The starting design is a 113-residue nanobody (VHH) modelled against a DUF1659 domain-containing protein from Enterococcus; the target sequence may represent a single domain of that protein.

Target sequence: MKLHKQTKLTAQLTIVGEEKPQKQTFANVIENPEGTAIMALGEVMASFDPENTSVASMIETVEFEHTN

Starting design: QVQLQESGGGLVQPGGSLRLSCAASGTDEPLVALGWYRQAPGKERELVASIIRGLPIFYAESVEGRFTISRDNVKNTLYLQMNSLKPEDTAMYYCRDFVSDSWGQGTQVTVSS

This is the structural model for those sequences.
Amino acid sequence: MKLHKQTKLTAQLTIVGEEKPQKQTFANVIENPEGTAIMALGEVMASFDPENTSVASMIETVEFEHTN
Amino acid sequence: QVQLQESGGGLVQPGGSLRLSCAASGTDEPLVALGWYRQAPGKERELVASIIRGLPIFYAESVEGRFTISRDNVKNTLYLQMNSLKPEDTAMYYCRDFVSDSWGQGTQVTVSS
């Protein structure tokens, strides 16, 4: 039996003057979030400093458990 | 085609409260991702709060604990309850639909003694 355990989203943000993307992870996410909602989250995170921040990517991480 | 109209702004004393509304039209479906922005004179527009279907609600640090974003999917209306208002909250407030990148015309909030 395959059981959904968790979905997390990670925003990877490009910051002017930084070589590595900054990451922020969000754990209170429903199963199978809509792609439009995922991309909107990226825009929200970039909106806190729009002149220096842009969205490099959004990562969806899903955990399943397989049991007998 | 999404059209947004803010209302509920006004003049209020420090410590007071206001409730902003943003009515959405031009679609029969509930919107996925909405937010409130504000722009003070001489400053850049900043995100105040956002509500995205299936995701946590987000607030700017300057308003957390004082402002509450909510929505009514039946009326297709976004709200911002603003409590404990400060002079620093004085700004034009805008609602935005992130998916269509549609903006309202804004509603003025002025907090002055």

All structures and outcomes here come from computational prediction, and none from experiment. Residues are numbered sequentially along each chain, not by an antibody scheme.

The nanobody lies against a helical face of the target, mainly through CDR2. Its Ser50 touches target Val44, Ile52 covers target Ala37, Ala40 and Leu41, and Leu55 rests on target Leu9, Val29 and Leu41. Along the target's loops, binder Arg53 forms a salt bridge with Glu34, binder Gly54 makes a backbone hydrogen bond with Ile30, and binder Pro56 meets Asn28. Val32 in CDR1, Phe98 in CDR3 and framework residues Tyr37 and Leu47 add further helical contacts. Each mutant is compared with its parent, the best design up to that point.

## Mutant 1

Ser50→Tyr + Tyr59→Trp, both in CDR2, is predicted to bind more tightly than the starting design. Ser50 touches only target Val44, whereas Tyr50 also reaches Met45. Binder position 59 has no persistent contact before or after. The ring may cover the nonpolar helical surface better, although the two mutations are not separated. Both are carried forward.

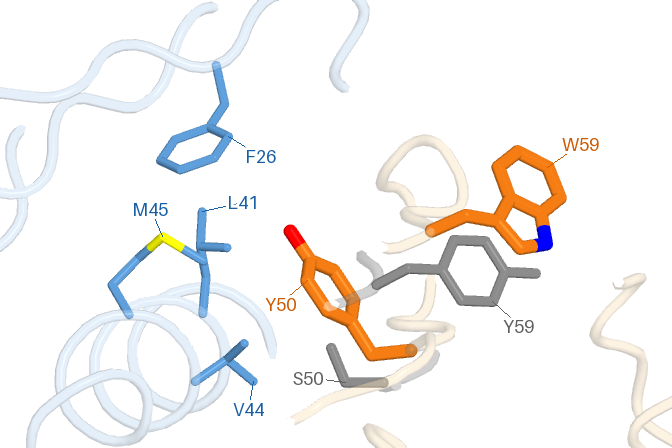
Ser50→Tyr + Tyr59→Trp, with old side chains in gray, new ones in orange, and target Phe26, Leu41, Val44 and Met45 in blue. Dashes in these pictures mark polar contacts in a single prediction; the discussion ignores those that don't recur across predictions.

## Mutant 2

With Leu31→Pro + Val32→Ile in CDR1, predicted affinity decreases. Ile32 touches target Thr36 and Ala37 just as valine does, and neither residue at binder position 31 engages the target consistently. The contacts do not explain the loss, and the parent is retained.

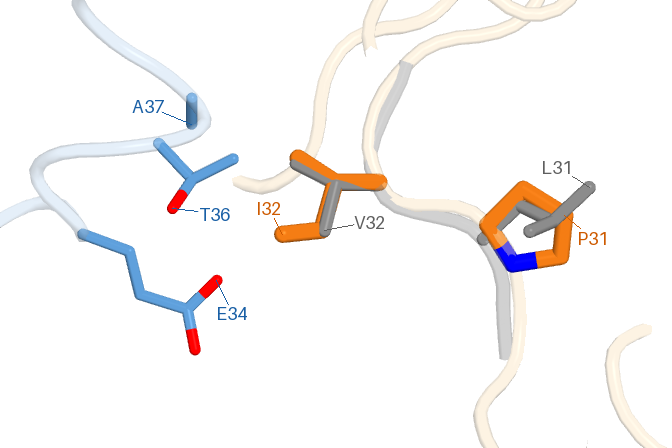
Leu31→Pro + Val32→Ile with target Glu34, Thr36 and Ala37.

## Mutant 3

Phe58→Ser + Phe98→His is expected to reduce affinity. His98 keeps the contact with target Val44 and adds a hydrogen bond to Glu43, while CDR2 position 58 still lacks a steady partner. However, binder Tyr37 loses its hydrogen bond to target Ser47, and binder Arg53 and Val99 lose packing against target Glu34 and Thr36. These losses may outweigh the gains.

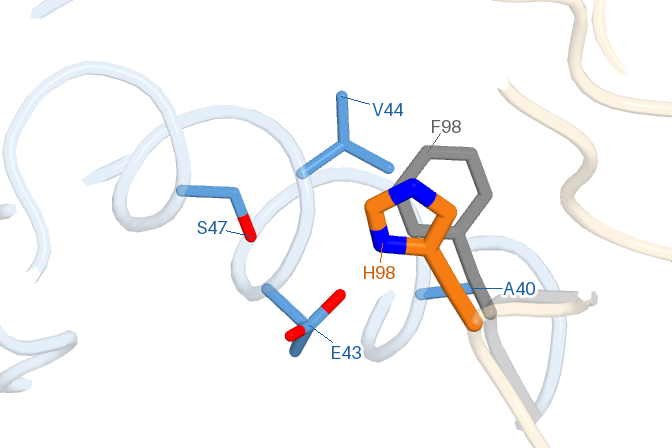
Phe98→His with target Ala40, Glu43, Val44 and Ser47.

## Mutant 4

The CDR2 pair Ile52→Tyr + Leu55→Thr is predicted to destabilize the complex. The nanobody sits differently, with Tyr52 hydrogen bonding to target Thr36 but no longer touching Leu41. Thr55 only grazes target Ile30, where leucine lay against Leu9, Val29 and Leu41. One hydrogen bond is probably a poor exchange for this hydrophobic cluster.

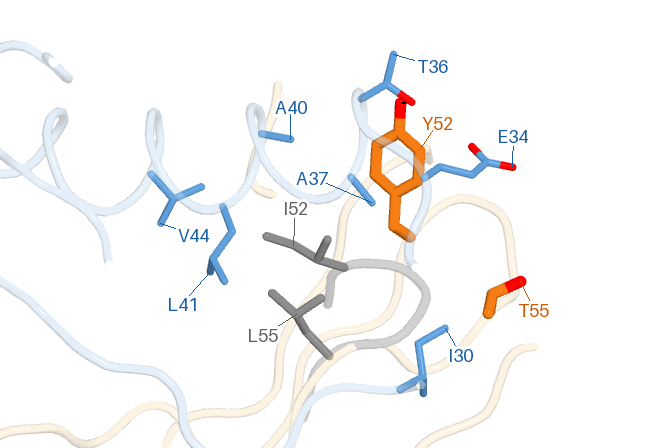
Ile52→Tyr + Leu55→Thr with target residues including Ile30, Thr36, Ala37 and Leu41.

## Mutant 5

Phe58→Gln is computed to be strongly unfavorable. The mutant cannot be placed reliably on the target, even though Phe58 has no persistent contact in the parent. No lost interaction accounts for this, but a polar amide may be ill suited to the nonpolar surroundings.

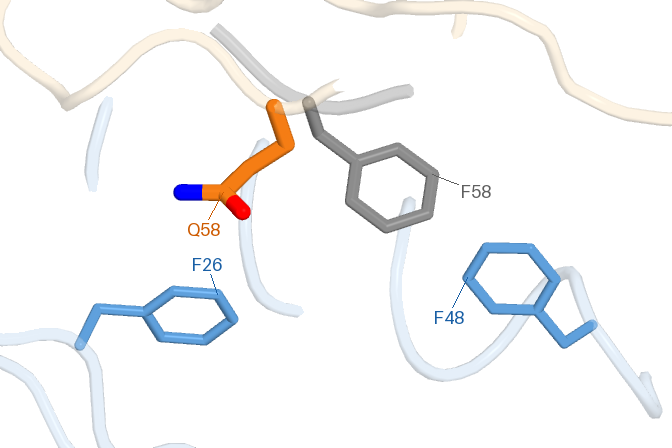
Phe58→Gln with target Phe26 and Phe48.

## Mutant 6

The Phe98→Leu mutant is predicted to bind more weakly. This CDR3 side chain moves from target Val44 to Ala40 and Glu43, while binder Phe58 picks up contacts with target Val44 and Met45. The packing is redistributed, with no clear cause for the decline.

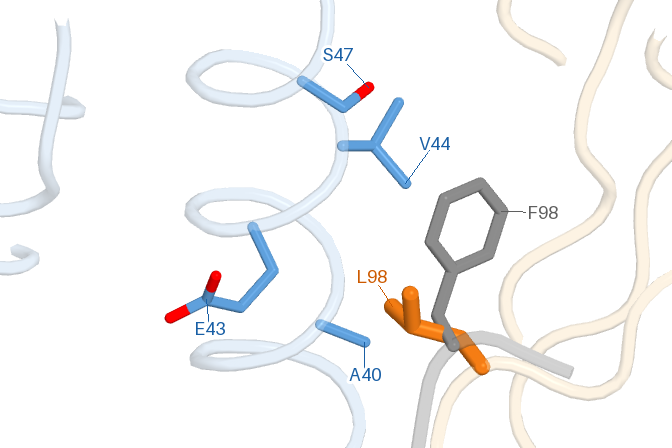
Phe98→Leu with target Ala40, Glu43, Val44 and Ser47.

## Mutant 7

Tyr50→Leu + Val99→Ser is expected to reduce affinity greatly. In the parent, Tyr50 lies on target Val44 and Met45, and Val99 in CDR3 touches target Thr36; the mutant has no dependable binding mode. Both mutations shrink side chains that face the helical surface, and either could be responsible.

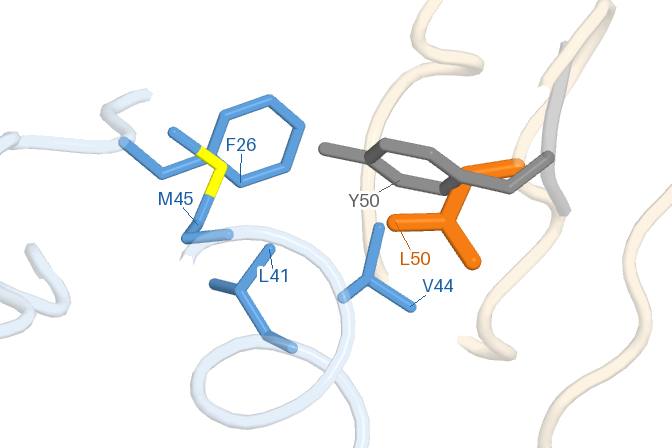
Tyr50→Leu with target Phe26, Leu41, Val44 and Met45.

## Mutant 8

For Tyr50→Arg, predicted affinity decreases sharply. The nanobody's placement becomes uncertain, so no contacts can be assigned to arginine. Target Val44 and Met45, which the tyrosine covers, offer nothing to balance a charge, and burying one there is likely to be costly.

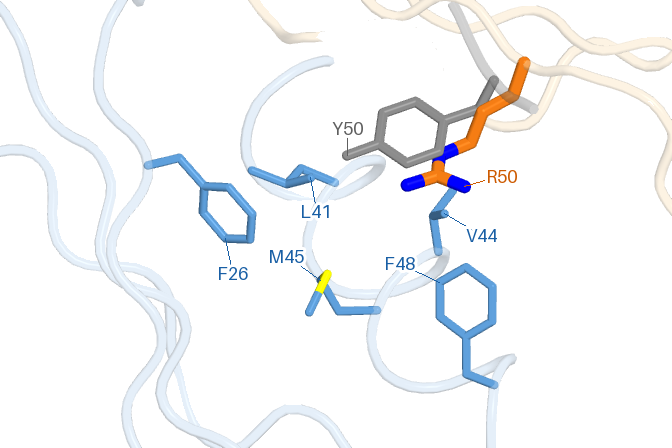
Tyr50→Arg with target Phe26, Leu41, Val44, Met45 and Phe48.

## Mutant 9

Phe58→Ile + Phe98→Pro is predicted to stabilize the complex substantially. Unlike Phe58, which has no steady partner, Ile58 nestles against target Leu41, Val44 and Phe48. Pro98 preserves the contact with target Val44, and binder Tyr37 and Ile52 regain packing against target Ser47 and Ala40, respectively. The branched side chain at position 58 plausibly fits this hydrophobic patch better, though proline may also help by constraining CDR3. This mutant becomes the parent.

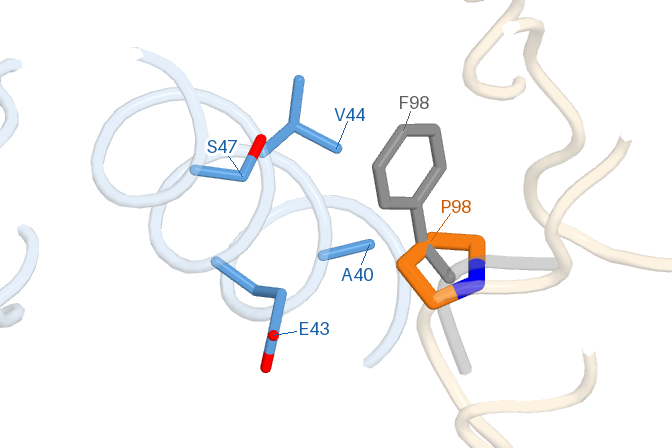
Phe98→Pro with target Ala40, Glu43, Val44 and Ser47.

## Mutant 10

Gly54→Ser + Arg96→Met is computed to be highly unfavorable. In the parent, Gly54 hydrogen bonds to the backbone of target Ile30, and Arg96 in CDR3 forms a salt bridge with target Glu43. No reliable arrangement emerges for the mutant. Methionine cannot keep the ion pair, and serine may restrict a backbone conformation open to glycine, but their shares are unknown.

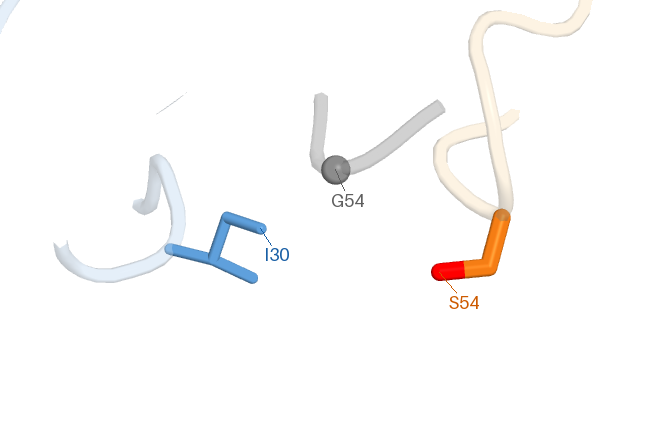
Gly54→Ser with target Ile30, the mutant superimposed on the parent's pose.

## Mutant 11

The Ile52→Leu + Pro98→Thr mutant is predicted to bind far more weakly. The parent's Ile52 spans target Ala37, Ala40, Leu41 and Val44, and its Pro98 also meets Val44, whereas the mutant's position is poorly defined. Altered branching at position 52, loss of the proline ring, or both may spoil the fit.

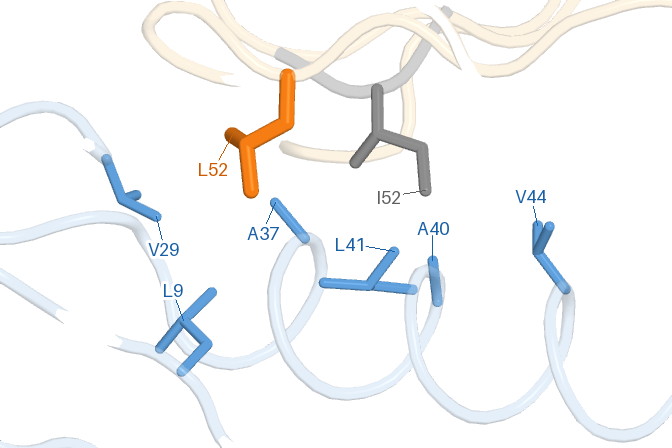
Ile52→Leu with target residues including Ala37, Ala40, Leu41 and Val44.

## Mutant 12

Pro56→Ser is predicted to destabilize the complex severely. Proline touches only target Asn28, yet without it the nanobody has no well-determined orientation. The ring may matter mainly for holding the CDR2 backbone in shape, which would position the neighboring Gly54 and Leu55.

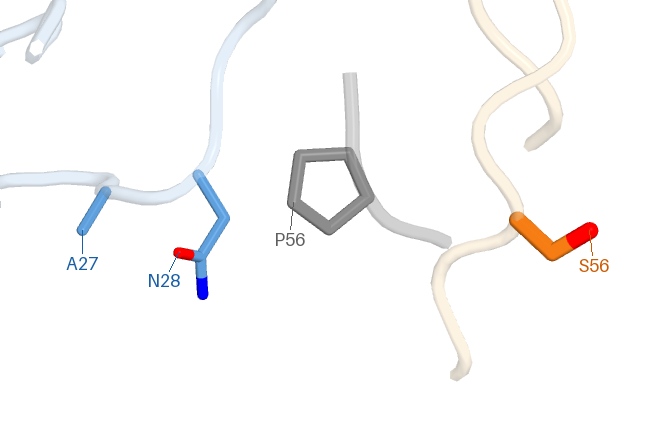
Pro56→Ser with target Ala27 and Asn28, the mutant superimposed on the parent's pose.

## Mutant 13

Tyr50→Glu is expected to reduce affinity. Glutamate still touches target Val44, but framework Tyr37 loses both its hydrogen bond and its packing with target Ser47. Taken with the arginine mutant, this suggests that neither charge suits binder position 50 as well as tyrosine does.

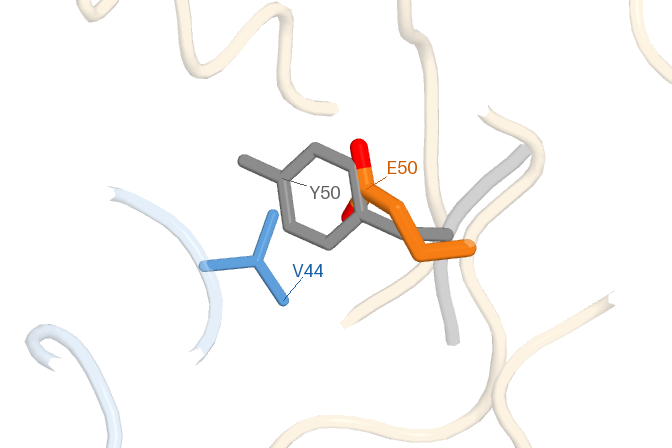
Tyr50→Glu with target Val44.

## Mutant 14

With Gly54→Asp + Pro98→Gly, predicted affinity decreases markedly. The nanobody shifts, Asp54 lacks the backbone hydrogen bond to target Ile30, and Gly98 leaves target Val44 to brush Ser47 and Phe48. Binder Leu55, Pro56 and Arg96 also lose their respective links to target Val29, Asn28 and Glu43. Both mutations alter backbone preferences, which may explain how far the disruption spreads.

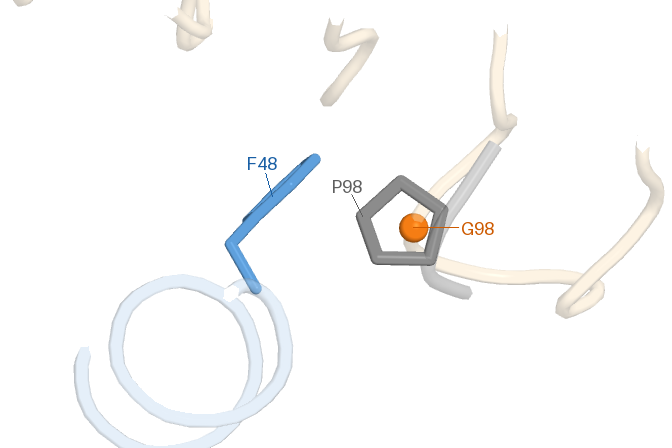
Pro98→Gly with target Phe48, the parent superimposed on the mutant's pose.

## Mutant 15

Ile58→Glu is computed to be very unfavorable. Isoleucine sits against target Leu41, Val44 and Phe48, while the mutant yields no trustworthy model of the complex. A carboxylate in that patch would presumably shed water without finding a polar partner.

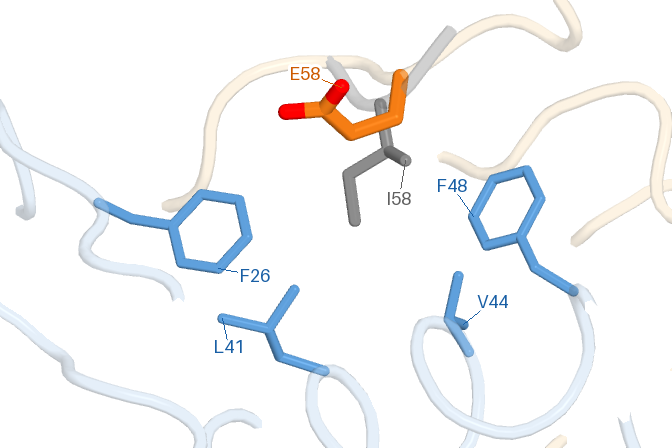
Ile58→Glu with target Phe26, Leu41, Val44 and Phe48.

## Mutant 16

Val32→Ile is expected to enhance affinity. The larger CDR1 side chain touches the same target residues, Thr36 and Ala37. Elsewhere, binder Ile58 gains target Phe26 and Met45, and binder Ile52 loses target Ala40, suggesting a small resettling of the interface. The loss in mutant 2 may therefore reflect Leu31→Pro or the different parent. Ile32 is carried forward.

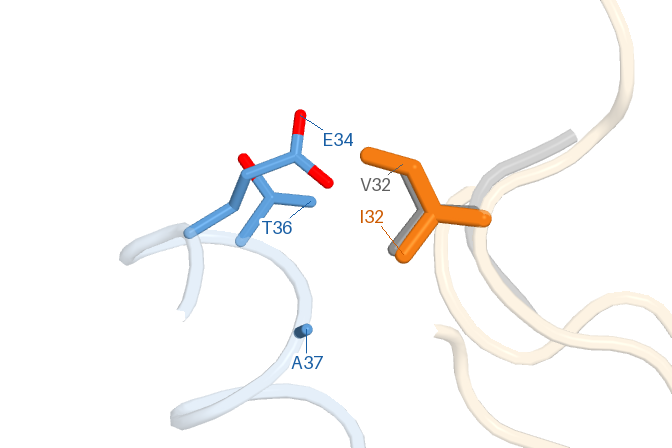
Val32→Ile with target Glu34, Thr36 and Ala37.

## Mutant 17

The Ile58→Gln + Pro98→Phe mutant is predicted to bind much more weakly. In the parent, Ile58 contacts target Phe26, Leu41, Met45 and Phe48, and Pro98 contacts target Val44. The mutant's placement is unresolved, as it is for mutant 5, which also pairs Gln58 with Phe98. This comparison alone cannot apportion the loss.

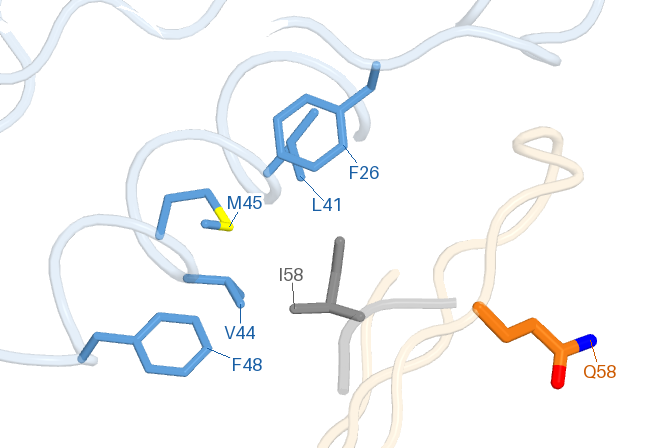
Ile58→Gln with target Phe26, Leu41, Val44, Met45 and Phe48, the mutant superimposed on the parent's pose.

## Mutant 18

Ile58→Gln alone is predicted to destabilize the complex strongly. The isoleucine's hydrophobic contacts again give way to an uncertain binding mode, this time with Pro98 intact. The change at position 58 is thus sufficient for a large loss, probably because an amide is a poor match for the target's aliphatic and aromatic side chains.

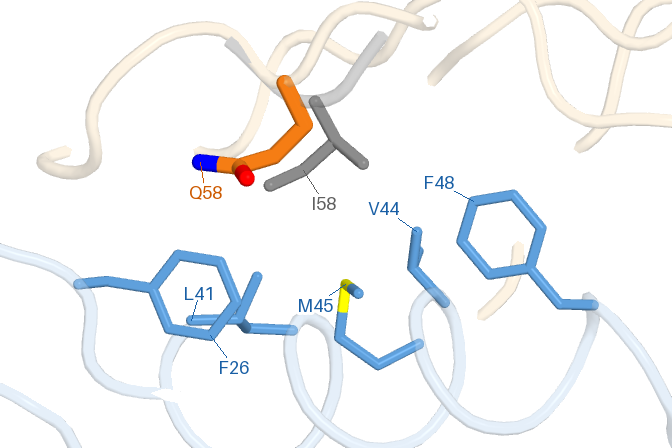
Ile58→Gln with target Phe26, Leu41, Val44, Met45 and Phe48.

## Mutant 19

Tyr50→Ser + Ile58→Gln is expected to reduce affinity greatly. Ser50 still touches target Val44, and Gln58 lies against target Phe26, Leu41, Val44 and Met45, though not Phe48. The contacts change little for so large a loss, which suggests that polar groups can occupy this patch without providing the benefit of hydrophobic burial. The parent is retained.

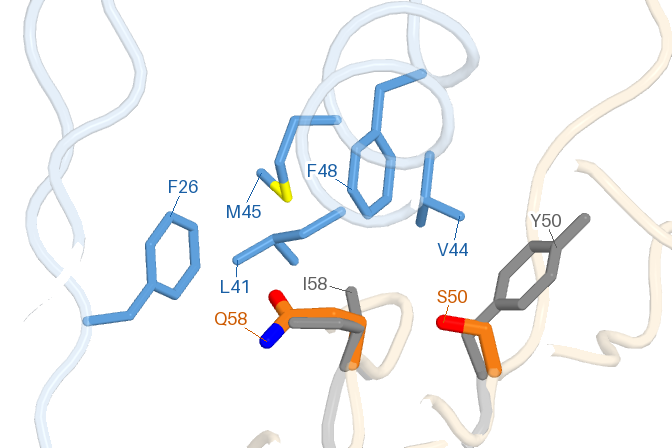
Tyr50→Ser + Ile58→Gln with target Phe26, Leu41, Val44, Met45 and Phe48.

## Final design and target preferences

The best design is mutant 16, which carries Val32→Ile + Ser50→Tyr + Phe58→Ile + Tyr59→Trp + Phe98→Pro. It is predicted to bind far more tightly than the starting design, and its interface is modelled with confidence.

Final sequence: QVQLQESGGGLVQPGGSLRLSCAASGTDEPLIALGWYRQAPGKERELVAYIIRGLPIIWAESVEGRFTISRDNVKNTLYLQMNSLKPEDTAMYYCRDPVSDSWGQGTQVTVSS

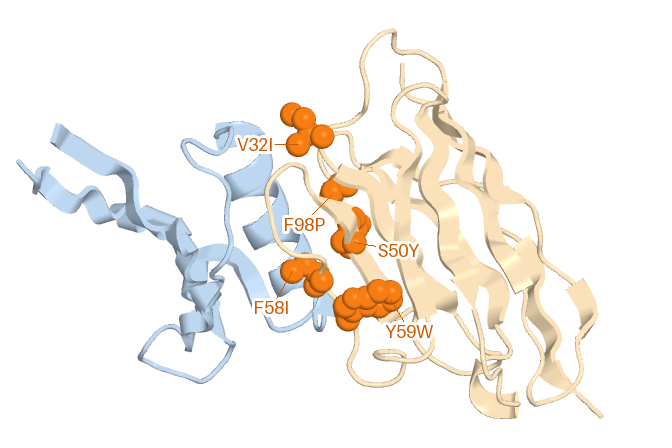
The whole final complex, with the target in pale blue, the binder in pale orange and side chains that differ from the starting design as orange spheres.

The predictions favor a binder that covers the target's hydrophobic surface around Leu41, Val44, Met45 and Phe48 with closely fitting, uncharged side chains. The clearest preferences are for isoleucine at binder position 58 and tyrosine at 50, with isoleucine preferred to valine at 32, against target Thr36 and Ala37. Binder Ile52, Leu55 and Pro98 extend the nonpolar surface, although support for them comes only from paired mutations. Binder Trp59 has no demonstrated role.

Around this core, the predictions favor keeping binder Pro56 and, less certainly, Gly54 with its backbone hydrogen bond to target Ile30. The best design also retains salt bridges from binder Arg53 and Arg96 to target Glu34 and Glu43, and a hydrogen bond from binder Tyr37 to target Ser47. They disfavor polar or charged residues at binder position 58, either charge at 50, and exchanges of hydrophobic side chains for an extra hydrogen bond.